The target is an FCP1 homology domain-containing protein from Pseudomonadota, and the sequence here may be only one domain of it. Domains of this family are best known as phosphatases that use an aspartate in catalysis.

Target sequence: MTLALDLEGTLISTAHSQIPRPGLRHFLTLCEALFPRIVIFTAVQEPTFRPIAKLLVADGFAPAWFADIEYVEWQGVIKDLRFIPNASVSEIVLVDDFEPFVHKEQKTQWVSIANFDPPYAGDNEFERVLKRLEHYVFADN

The site is a mostly apolar patch with charged edges. Leu30, Glu32, Ala33 and Leu34 lie in one helical stretch, and Leu130, Lys131, Glu134, His135, Val137 and Phe138 in another. The loop residues Phe35 and Pro36 follow the first, while Asp140 and Asn141 close the chain.

The binder is a nanobody of 115 residues, numbered sequentially along the chain.

Starting binder sequence: EVQLVESGGGLVQAGESLRLSCAASGSGLSLKYSGWYRQPPGKQREGVAAINIFDDTLYAESVKGRFAISKANAKNTVYLQMNSLRPEDTAVYYCKVKAFGRFYWGQGTQVTVSS

Modelled complex:
């Protein structure tokens, strides 16, 4: 079981503004408790992503492991889950806000989340997504 | 290394109760996820109940209102209270826990409910 997390519009606002989504630390803590492997699957290049992750950790918005989260190397305009090494597509759950990135034959592996945009303070999407992820792990027997 | 020991199974009459325990042992152990699964005779193993580190619970529809999962963190033990047992609850019950970044399964305990 592998959890793949988008960055922009999912965990934070953008790579430029870097506003953490409400409940980010709690969400990531539960994700670690639920999944043996968690990867970041983002259009943001790794040299830009790593400083952002370190700041989120340093400011207390993410658990320490997030700074060293596995980064998926990929290319193109579709987040094909086959880019994730050492996992079959059926063993991967993708959390992403942007449907056009989702491979049309892999939509059963997609957990949608509303885009994180202004006004930021009223957002509670992580609660709904966590319930979906808990059901996924519970069904894995 | 994590060792899991389920106990509390047995033979009971329909309508009776049982309480299952799953004791986890290991140095520095912290249970990140705990769940109960069951395998009915001739069927695939299925989820019964789960509890996370924030004490949020999840149940299969077939057991809601009858079964209750709980844990004692100081003892690294997870429990399943099974009330109003039915013959359809007959199965081998397994605990599943996450610790040290990995999932572990118990050996199973038999629950048999006679009508």
């Amino acid at each position: 079981m592998t959890l793949a997390l988008d960055l922009e519009g999912t965990l934070i606002s953008t790579a430029h503004s870097q506003i953490p989504r409400p409940g980010l630390r709690h969400f990531l803590t539960l994700c670690e408790a639920l999944f043996p492997r968690i990867v970041i699957f983002t259009a943001v290049q790794e040299p830009t992503f790593r400083p952002i992750a370190k700041l989120l950790v340093a400011d207390g918005f993410a658990p320490a492991w997030f700074a060293d989260i596995e980064y998926v190397e990929w290319q193109g305009v579709i987040k094909d889950l086959r880019f994730i090494p050492n996992a079959s597509v059926s063993e991967i759950v993708l959390v992403d806000d942007f449907e056009p990135f989702v491979h049309k034959e892999q939509k059963t592996q997609w957990v949608s989340i509303a885009n994180f945009d202004p006004p930021y303070a009223g957002d509670n999407e992580f609660e709904r997504v966590l319930k979906r992820l808990e059901h996924y792990v519970f069904a894995d027997n | 290394e994590v060792q899991l020991v389920e106990s509390g199974g047995g033979l009971v009459q329909a309508g009776e109760s049982l309480r299952l325990s799953c004791a986890a042992s290991g140095s520095g152990l912290s249970l990140k996820y705990s769940g109960w699964y069951r395998q009915p005779p001739g069927k695939q193993r299925e989820g019964v109940a789960a509890i996370n580190i924030f004490d949020d619970t999840l149940y299969a529809e077939s057991v809601k209102g009858r079964f209750a999962i709980s844990k004692a963190n100081a003892k690294n033990t997870v429990y399943l209270q099974m009330n109003s047992l039915r013959p359809e609850d007959t199965a081998v019950y397994y605990c599943k826990v996450k610790a040290f970044g990995r999932f572990y399964w118990g050996q199973g305990t038999q629950v048999t409910v006679s009508s």

In CDR1, the binder's Lys32 packs on Ala33 and its Tyr33 on Leu34 and Val137. In CDR2, Asn52 touches Leu30 and hydrogen-bonds to Glu134, Ile53 packs on Ala33, Phe54 covers His26, Thr29 and Leu30, and Leu58 sits on His135 and Phe138. In CDR3, the side chains of Lys96 and Lys98 hydrogen-bond to the target's backbone, at Asp140 and at Glu32 and Phe35. Framework residues Tyr37 and Arg45 hold the end of the chain. Every structure and every verdict on binding below is computed, not measured.

The first round makes one CDR3 mutation, F103W. Affinity for the target, with the starting design as reference, is predicted to decrease. Phe103 lies lightly against Leu34, Pro36 and Val137. The tryptophan variant has no reliable modelled pose, so its contacts can't be read; the larger ring may simply not fit.

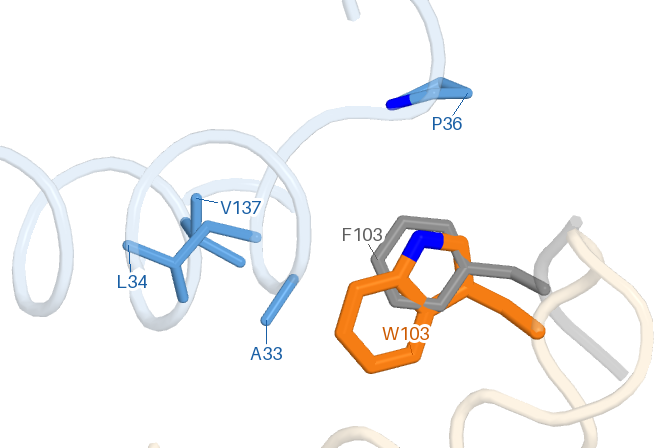
F103W near the target's Ala33, Leu34, Pro36 and Val137, with the old side chain in gray, the new one in orange and the target's residues in blue. Only one of the repeated predictions is pictured each time, with dashes for its possible hydrogen bonds; the text follows the consensus of the predictions, so the two can differ.

The second round combines K32T, L58V and K98N. Swapped into the best design so far, still the starting one, the trio is predicted to impair binding. Lys32 and Lys98 both pack on Ala33, Lys98 also hydrogen-bonds to backbone at Glu32 and Phe35, and Leu58 covers His135 and Phe138. All three replacements are shorter, which may cost reach, but the model gives no dependable pose and the loss can't be assigned to one of them.

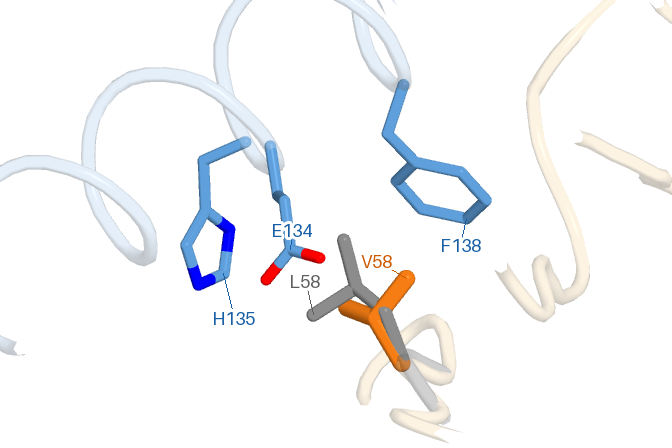
L58V, laid onto the earlier design's pose, near the target's Glu134, His135 and Phe138.

The next round brings I53S, L58Y and G101M together. Against the target, this makes for a worse binder, by prediction. Ile53 packs on Ala33, Leu58 on His135 and Phe138, and Gly101 only grazes Pro36. Serine gives up apolar surface at 53, a plausible cost, though the three changes aren't separated and the new contacts are unresolved.

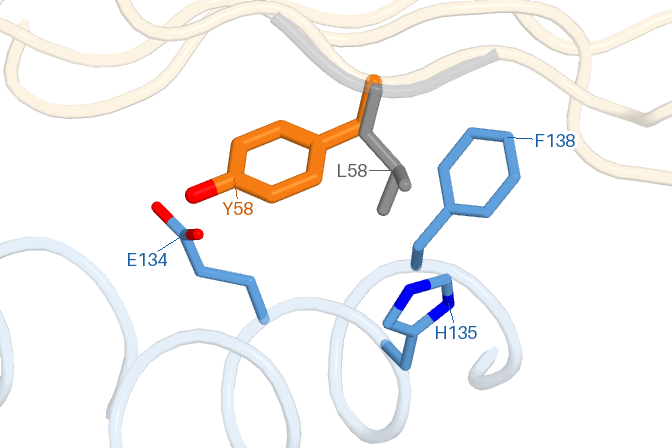
L58Y, laid onto the earlier design's pose, near the target's Glu134, His135 and Phe138.

Round four is a single mutation, K96S. With it, the binder likely ranks below the best design so far. The Lys96 side chain hydrogen-bonds to the backbone of Asp140. Serine is short and uncharged, so it probably can't replace lysine beside an acidic residue, although its own pose is uncertain.

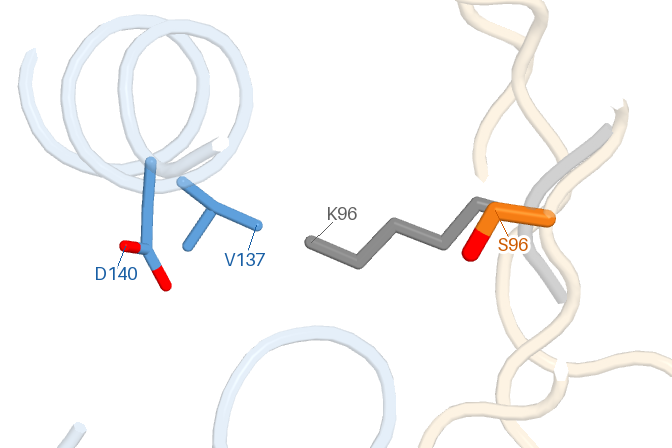
K96S, laid onto the earlier design's pose, near the target's Val137 and Asp140.

Round five joins Y33F, F54W and G101H. Affinity for the target is predicted to decrease relative to the best design so far. Tyr33 packs on Leu34 and Val137, Phe54 on His26, Thr29 and Leu30, and Gly101 lightly touches Pro36. Two of the swaps keep an aromatic ring, so the contacts offer no clear reason, and no trustworthy pose shows which change hurts.

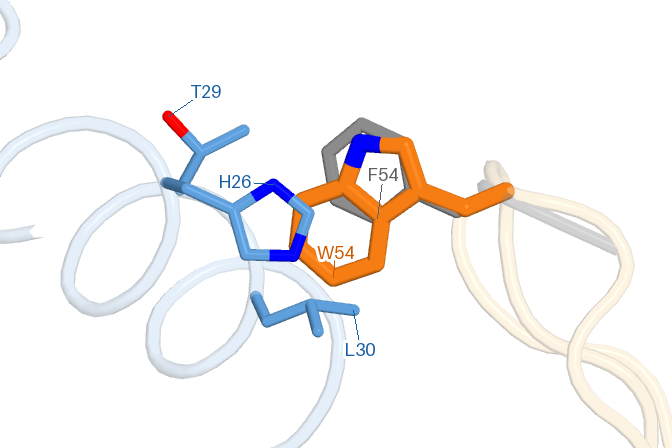
F54W, laid onto the earlier design's pose, near the target's His26, Thr29 and Leu30.

Round six carries F54H, K98S and F103E. Swapped into the best design so far, the set is predicted to impair binding. It touches the packing of Phe54 on Leu30, the backbone hydrogen bonds of Lys98, and the light contact of Phe103 with Leu34, Pro36 and Val137. A negative charge at 103 probably suits that apolar surface poorly, but the three effects remain tangled and the new pose is unclear.

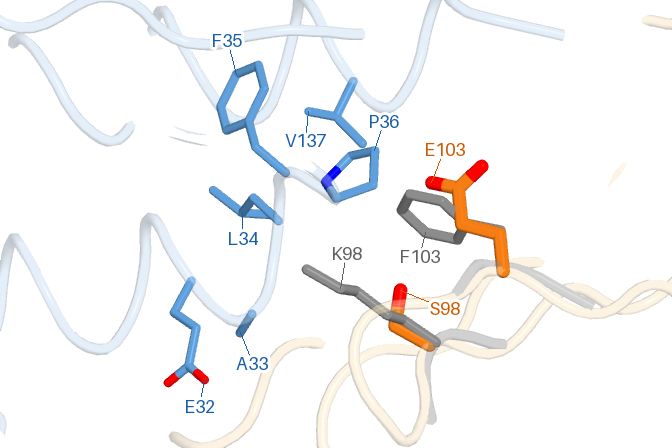
K98S and F103E, laid onto the earlier design's pose, near the target's Glu32, Ala33, Leu34, Phe35, Pro36 and Val137.

Round seven tests Y33E, G101V and F103Y. Against the target, the combination makes for a worse binder, by prediction. Tyr33 sits on Leu34 and Val137, where glutamate would put a charge against apolar side chains; that is a likely contributor, not a proven one. The variant's contacts can't be modelled with confidence.

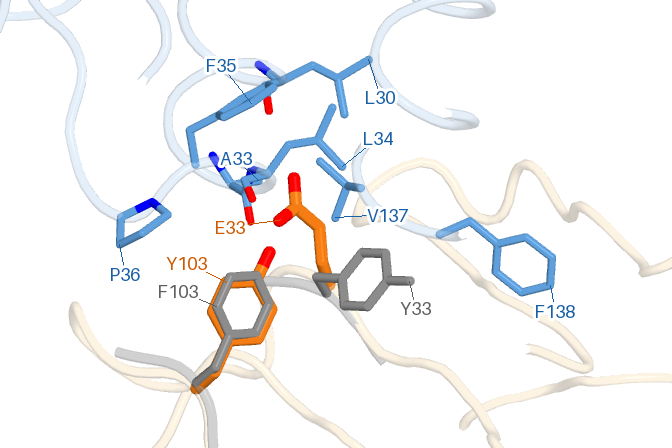
Y33E and F103Y, laid onto the earlier design's pose, near target residues including Leu34, Pro36, Val137 and Phe138.

Round eight is N52I in CDR2. With this mutation, the binder likely ranks above the best design so far, and Ile52 is carried forward. Asn52 gives up its hydrogen bond to Glu134 and its contact with Leu30; Ile52 packs on Leu34 and Glu134 instead. Neighbouring Ile53 now also reaches Thr29 and Leu30, while Leu58 loses His135. Added apolar contact may outweigh the lost hydrogen bond.

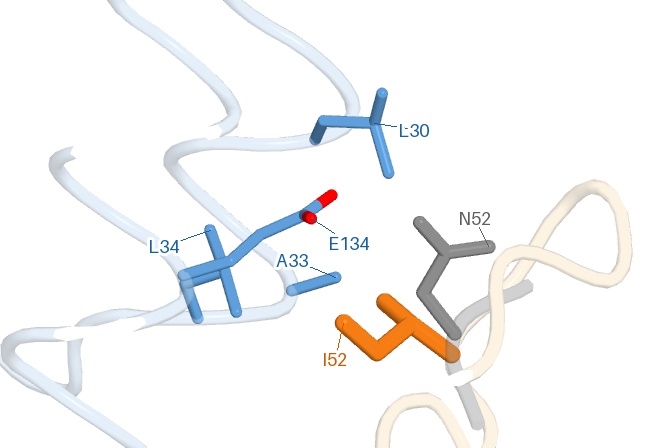
N52I near the target's Leu30, Ala33, Leu34 and Glu134.

Round nine adds G101K to that design. Affinity for the target is predicted to increase over the best design so far, so Lys101 stays alongside Ile52. Lys101 itself touches Pro36 as lightly as Gly101 did. Elsewhere, the binder's Lys32 gains a salt bridge with Glu32 and Leu58 regains His135, while Lys98 loses its hydrogen bond to the backbone of Phe35. The contacts at 101 don't explain the gain; the changes around it may.

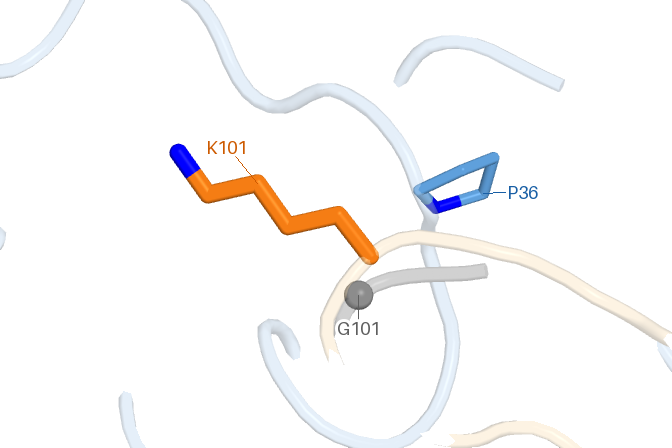
G101K near the target's Pro36.

Round ten is I53F. Swapped into the best design so far, it is predicted to impair binding by a wide margin. Phe53 keeps the contacts of Ile53 with Thr29, Leu30 and Ala33, but Phe54 loses Leu30 and Leu58 loses His135. The bulkier ring may disturb its neighbours, though these losses look small for so large a drop.

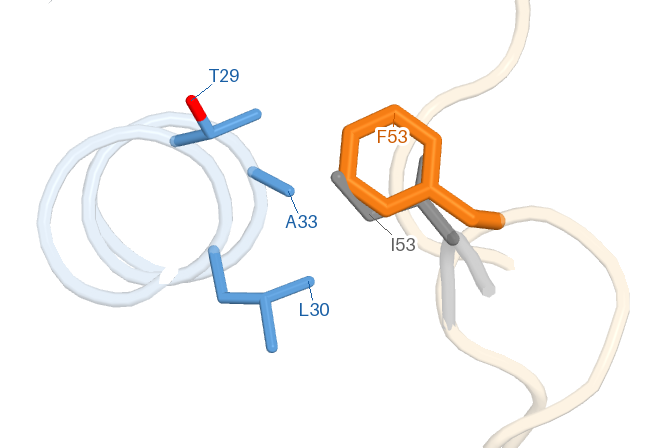
I53F near the target's Thr29, Leu30 and Ala33.

Round eleven is Y33R. Against the target, it makes for a far worse binder, by prediction. Tyr33 packs on Leu34 and Val137; arginine brings a positive charge to that apolar spot, the likely problem. Its pose is not reliable enough to show where the side chain goes.

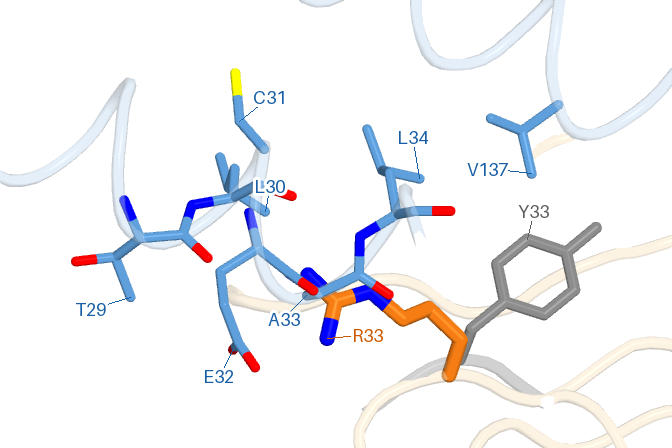
Y33R, laid onto the earlier design's pose, near target residues including Glu32, Ala33, Leu34 and Val137.

Round twelve is F103L. With leucine here, the binder likely ranks far below the best design so far. Phe103 now packs properly on Pro36. Leucine is apolar too but smaller and not aromatic, so the ring itself probably matters, even if the variant's contacts stay unresolved.

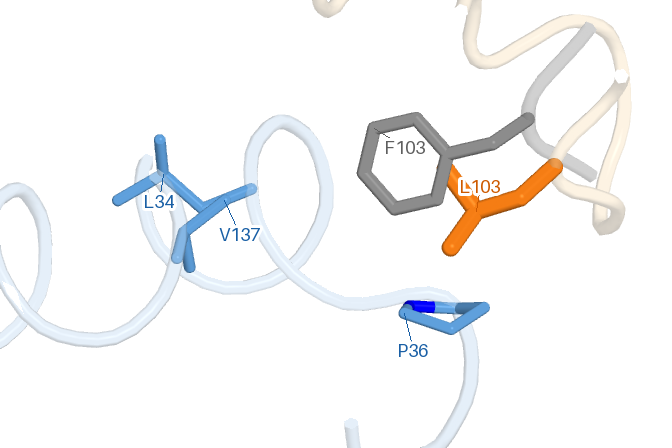
F103L near the target's Leu34, Pro36 and Val137.

Round thirteen tries F54W on its own. Affinity for the target is predicted to be maintained, level with the best design so far, which keeps Phe54. Trp54 packs on the same His26, Thr29 and Leu30, and the only loss is the packing of Lys32 on Glu32. One large aromatic ring seems to stand in for another.

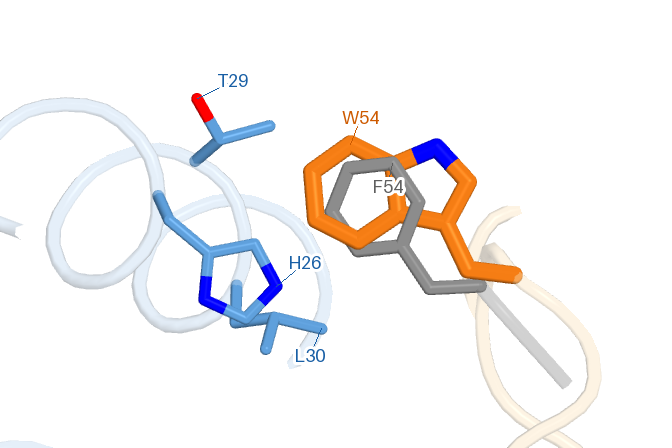
F54W near the target's His26, Thr29 and Leu30.

Round fourteen is K32R. Swapped into the best design so far, it is not predicted to alter binding noticeably, and Lys32 stays. Arg32 keeps both the salt bridge with Glu32 and the packing on Ala33, as expected when one positive side chain replaces another.

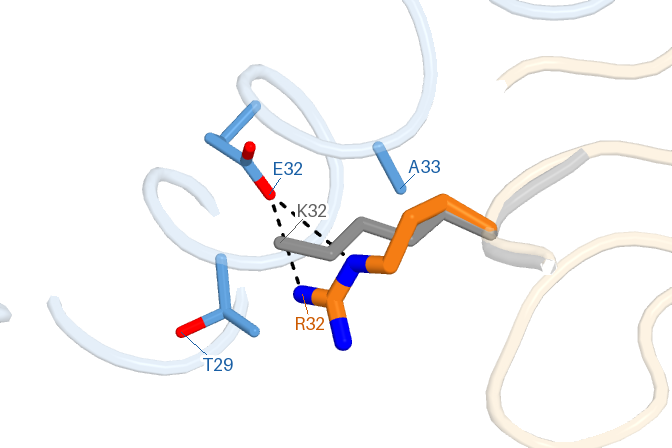
K32R near the target's Thr29, Glu32 and Ala33.

Round fifteen is Y33W. Against the target, it makes for a worse binder, by prediction. Trp33 still packs on Val137 but loses Leu34, and Lys32 no longer packs on Glu32. An aromatic ring alone is evidently not enough here; tryptophan's extra size may be what costs the Leu34 contact.

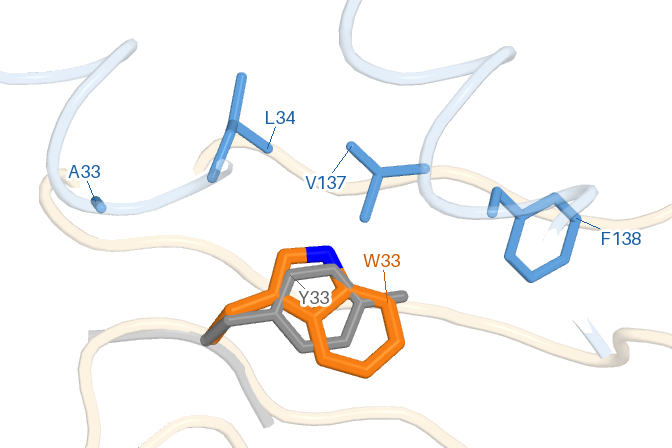
Y33W near the target's Ala33, Leu34, Val137 and Phe138.

Round sixteen combines K32R, I52T and F54W. With all three, the binder likely ranks above the best design so far, and they are carried forward with Lys101. Trp54 moves onto Leu30, Ala33, Leu34 and Leu130 and hydrogen-bonds to Glu134, which phenylalanine's side chain could not do. Thr52 keeps Glu134 but gives up Leu34, and Arg32 keeps Ala33 without the salt bridge. Lys98 gains a hydrogen bond to the backbone of Ala33, and Phe103 gains Val137. Tyr33 loses Leu34, and Ile53 loses Thr29 and Leu30. Since K32R and F54W each came out level alone, the gain may come from I52T, never tried alone, or from the combination.

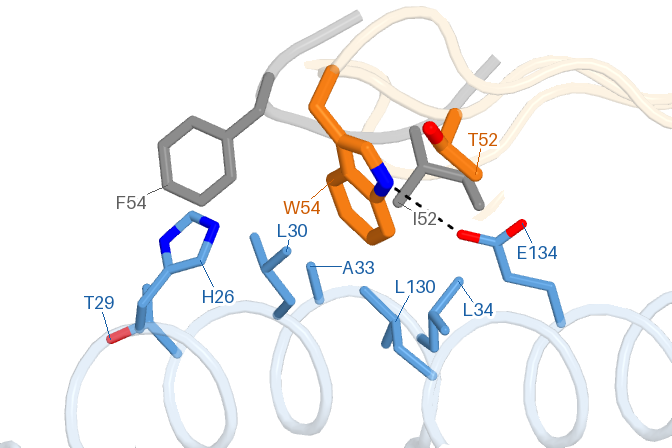
F54W and I52T near target residues including Leu30, Ala33, Leu34, Leu130 and Glu134.

That design is the best overall, predicted to bind far better than the starting one. It differs from it by K32R, N52T, F54W and G101K.

Best binder sequence: EVQLVESGGGLVQAGESLRLSCAASGSGLSLRYSGWYRQPPGKQREGVAAITIWDDTLYAESVKGRFAISKANAKNTVYLQMNSLRPEDTAVYYCKVKAFKRFYWGQGTQVTVSS

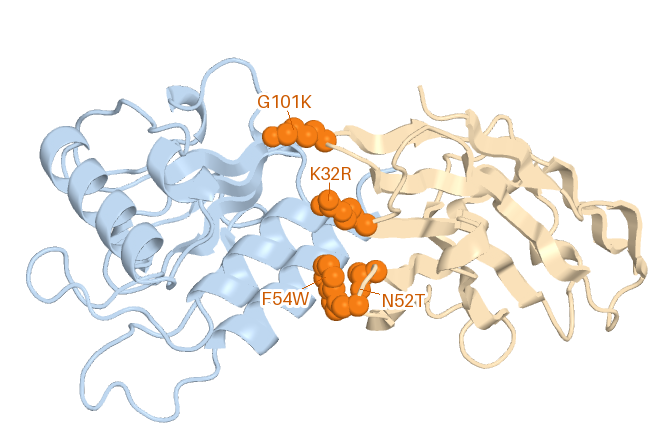
The whole final complex, with the target in pale blue, the binder in pale orange and the side chains that differ from the start as orange spheres.

What this target wants, as far as the predictions favor anything, is an aromatic and apolar core with positive charge around it. Position 33 favors tyrosine: arginine and tryptophan both lose on their own, and phenylalanine and glutamate appear only in losing combinations. Position 103 favors phenylalanine, since both the larger tryptophan and the smaller leucine are predicted to weaken binding. Position 54 needs a large aromatic; tryptophan matches phenylalanine alone and makes the wider contacts in the best design. Position 53 is best left as isoleucine, with phenylalanine clearly disfavored. Leu58 covers His135 and Phe138, and neither valine nor tyrosine helped there, though only in mixed sets.

Lysine at 96 is worth keeping for the Asp140 end of the chain. Lysine at 98 probably is too, for its backbone hydrogen bonds, but its shorter replacements were never tested alone. Position 32 accepts lysine or arginine equally well, and lysine at 101 is favored over glycine for reasons the contacts leave open. At 52, isoleucine improves on asparagine, and threonine works beside Trp54 and Arg32, its own share unknown. The things to avoid are charge at 33, a change of size at 103, extra bulk at 53 and the loss of the lysine at 96.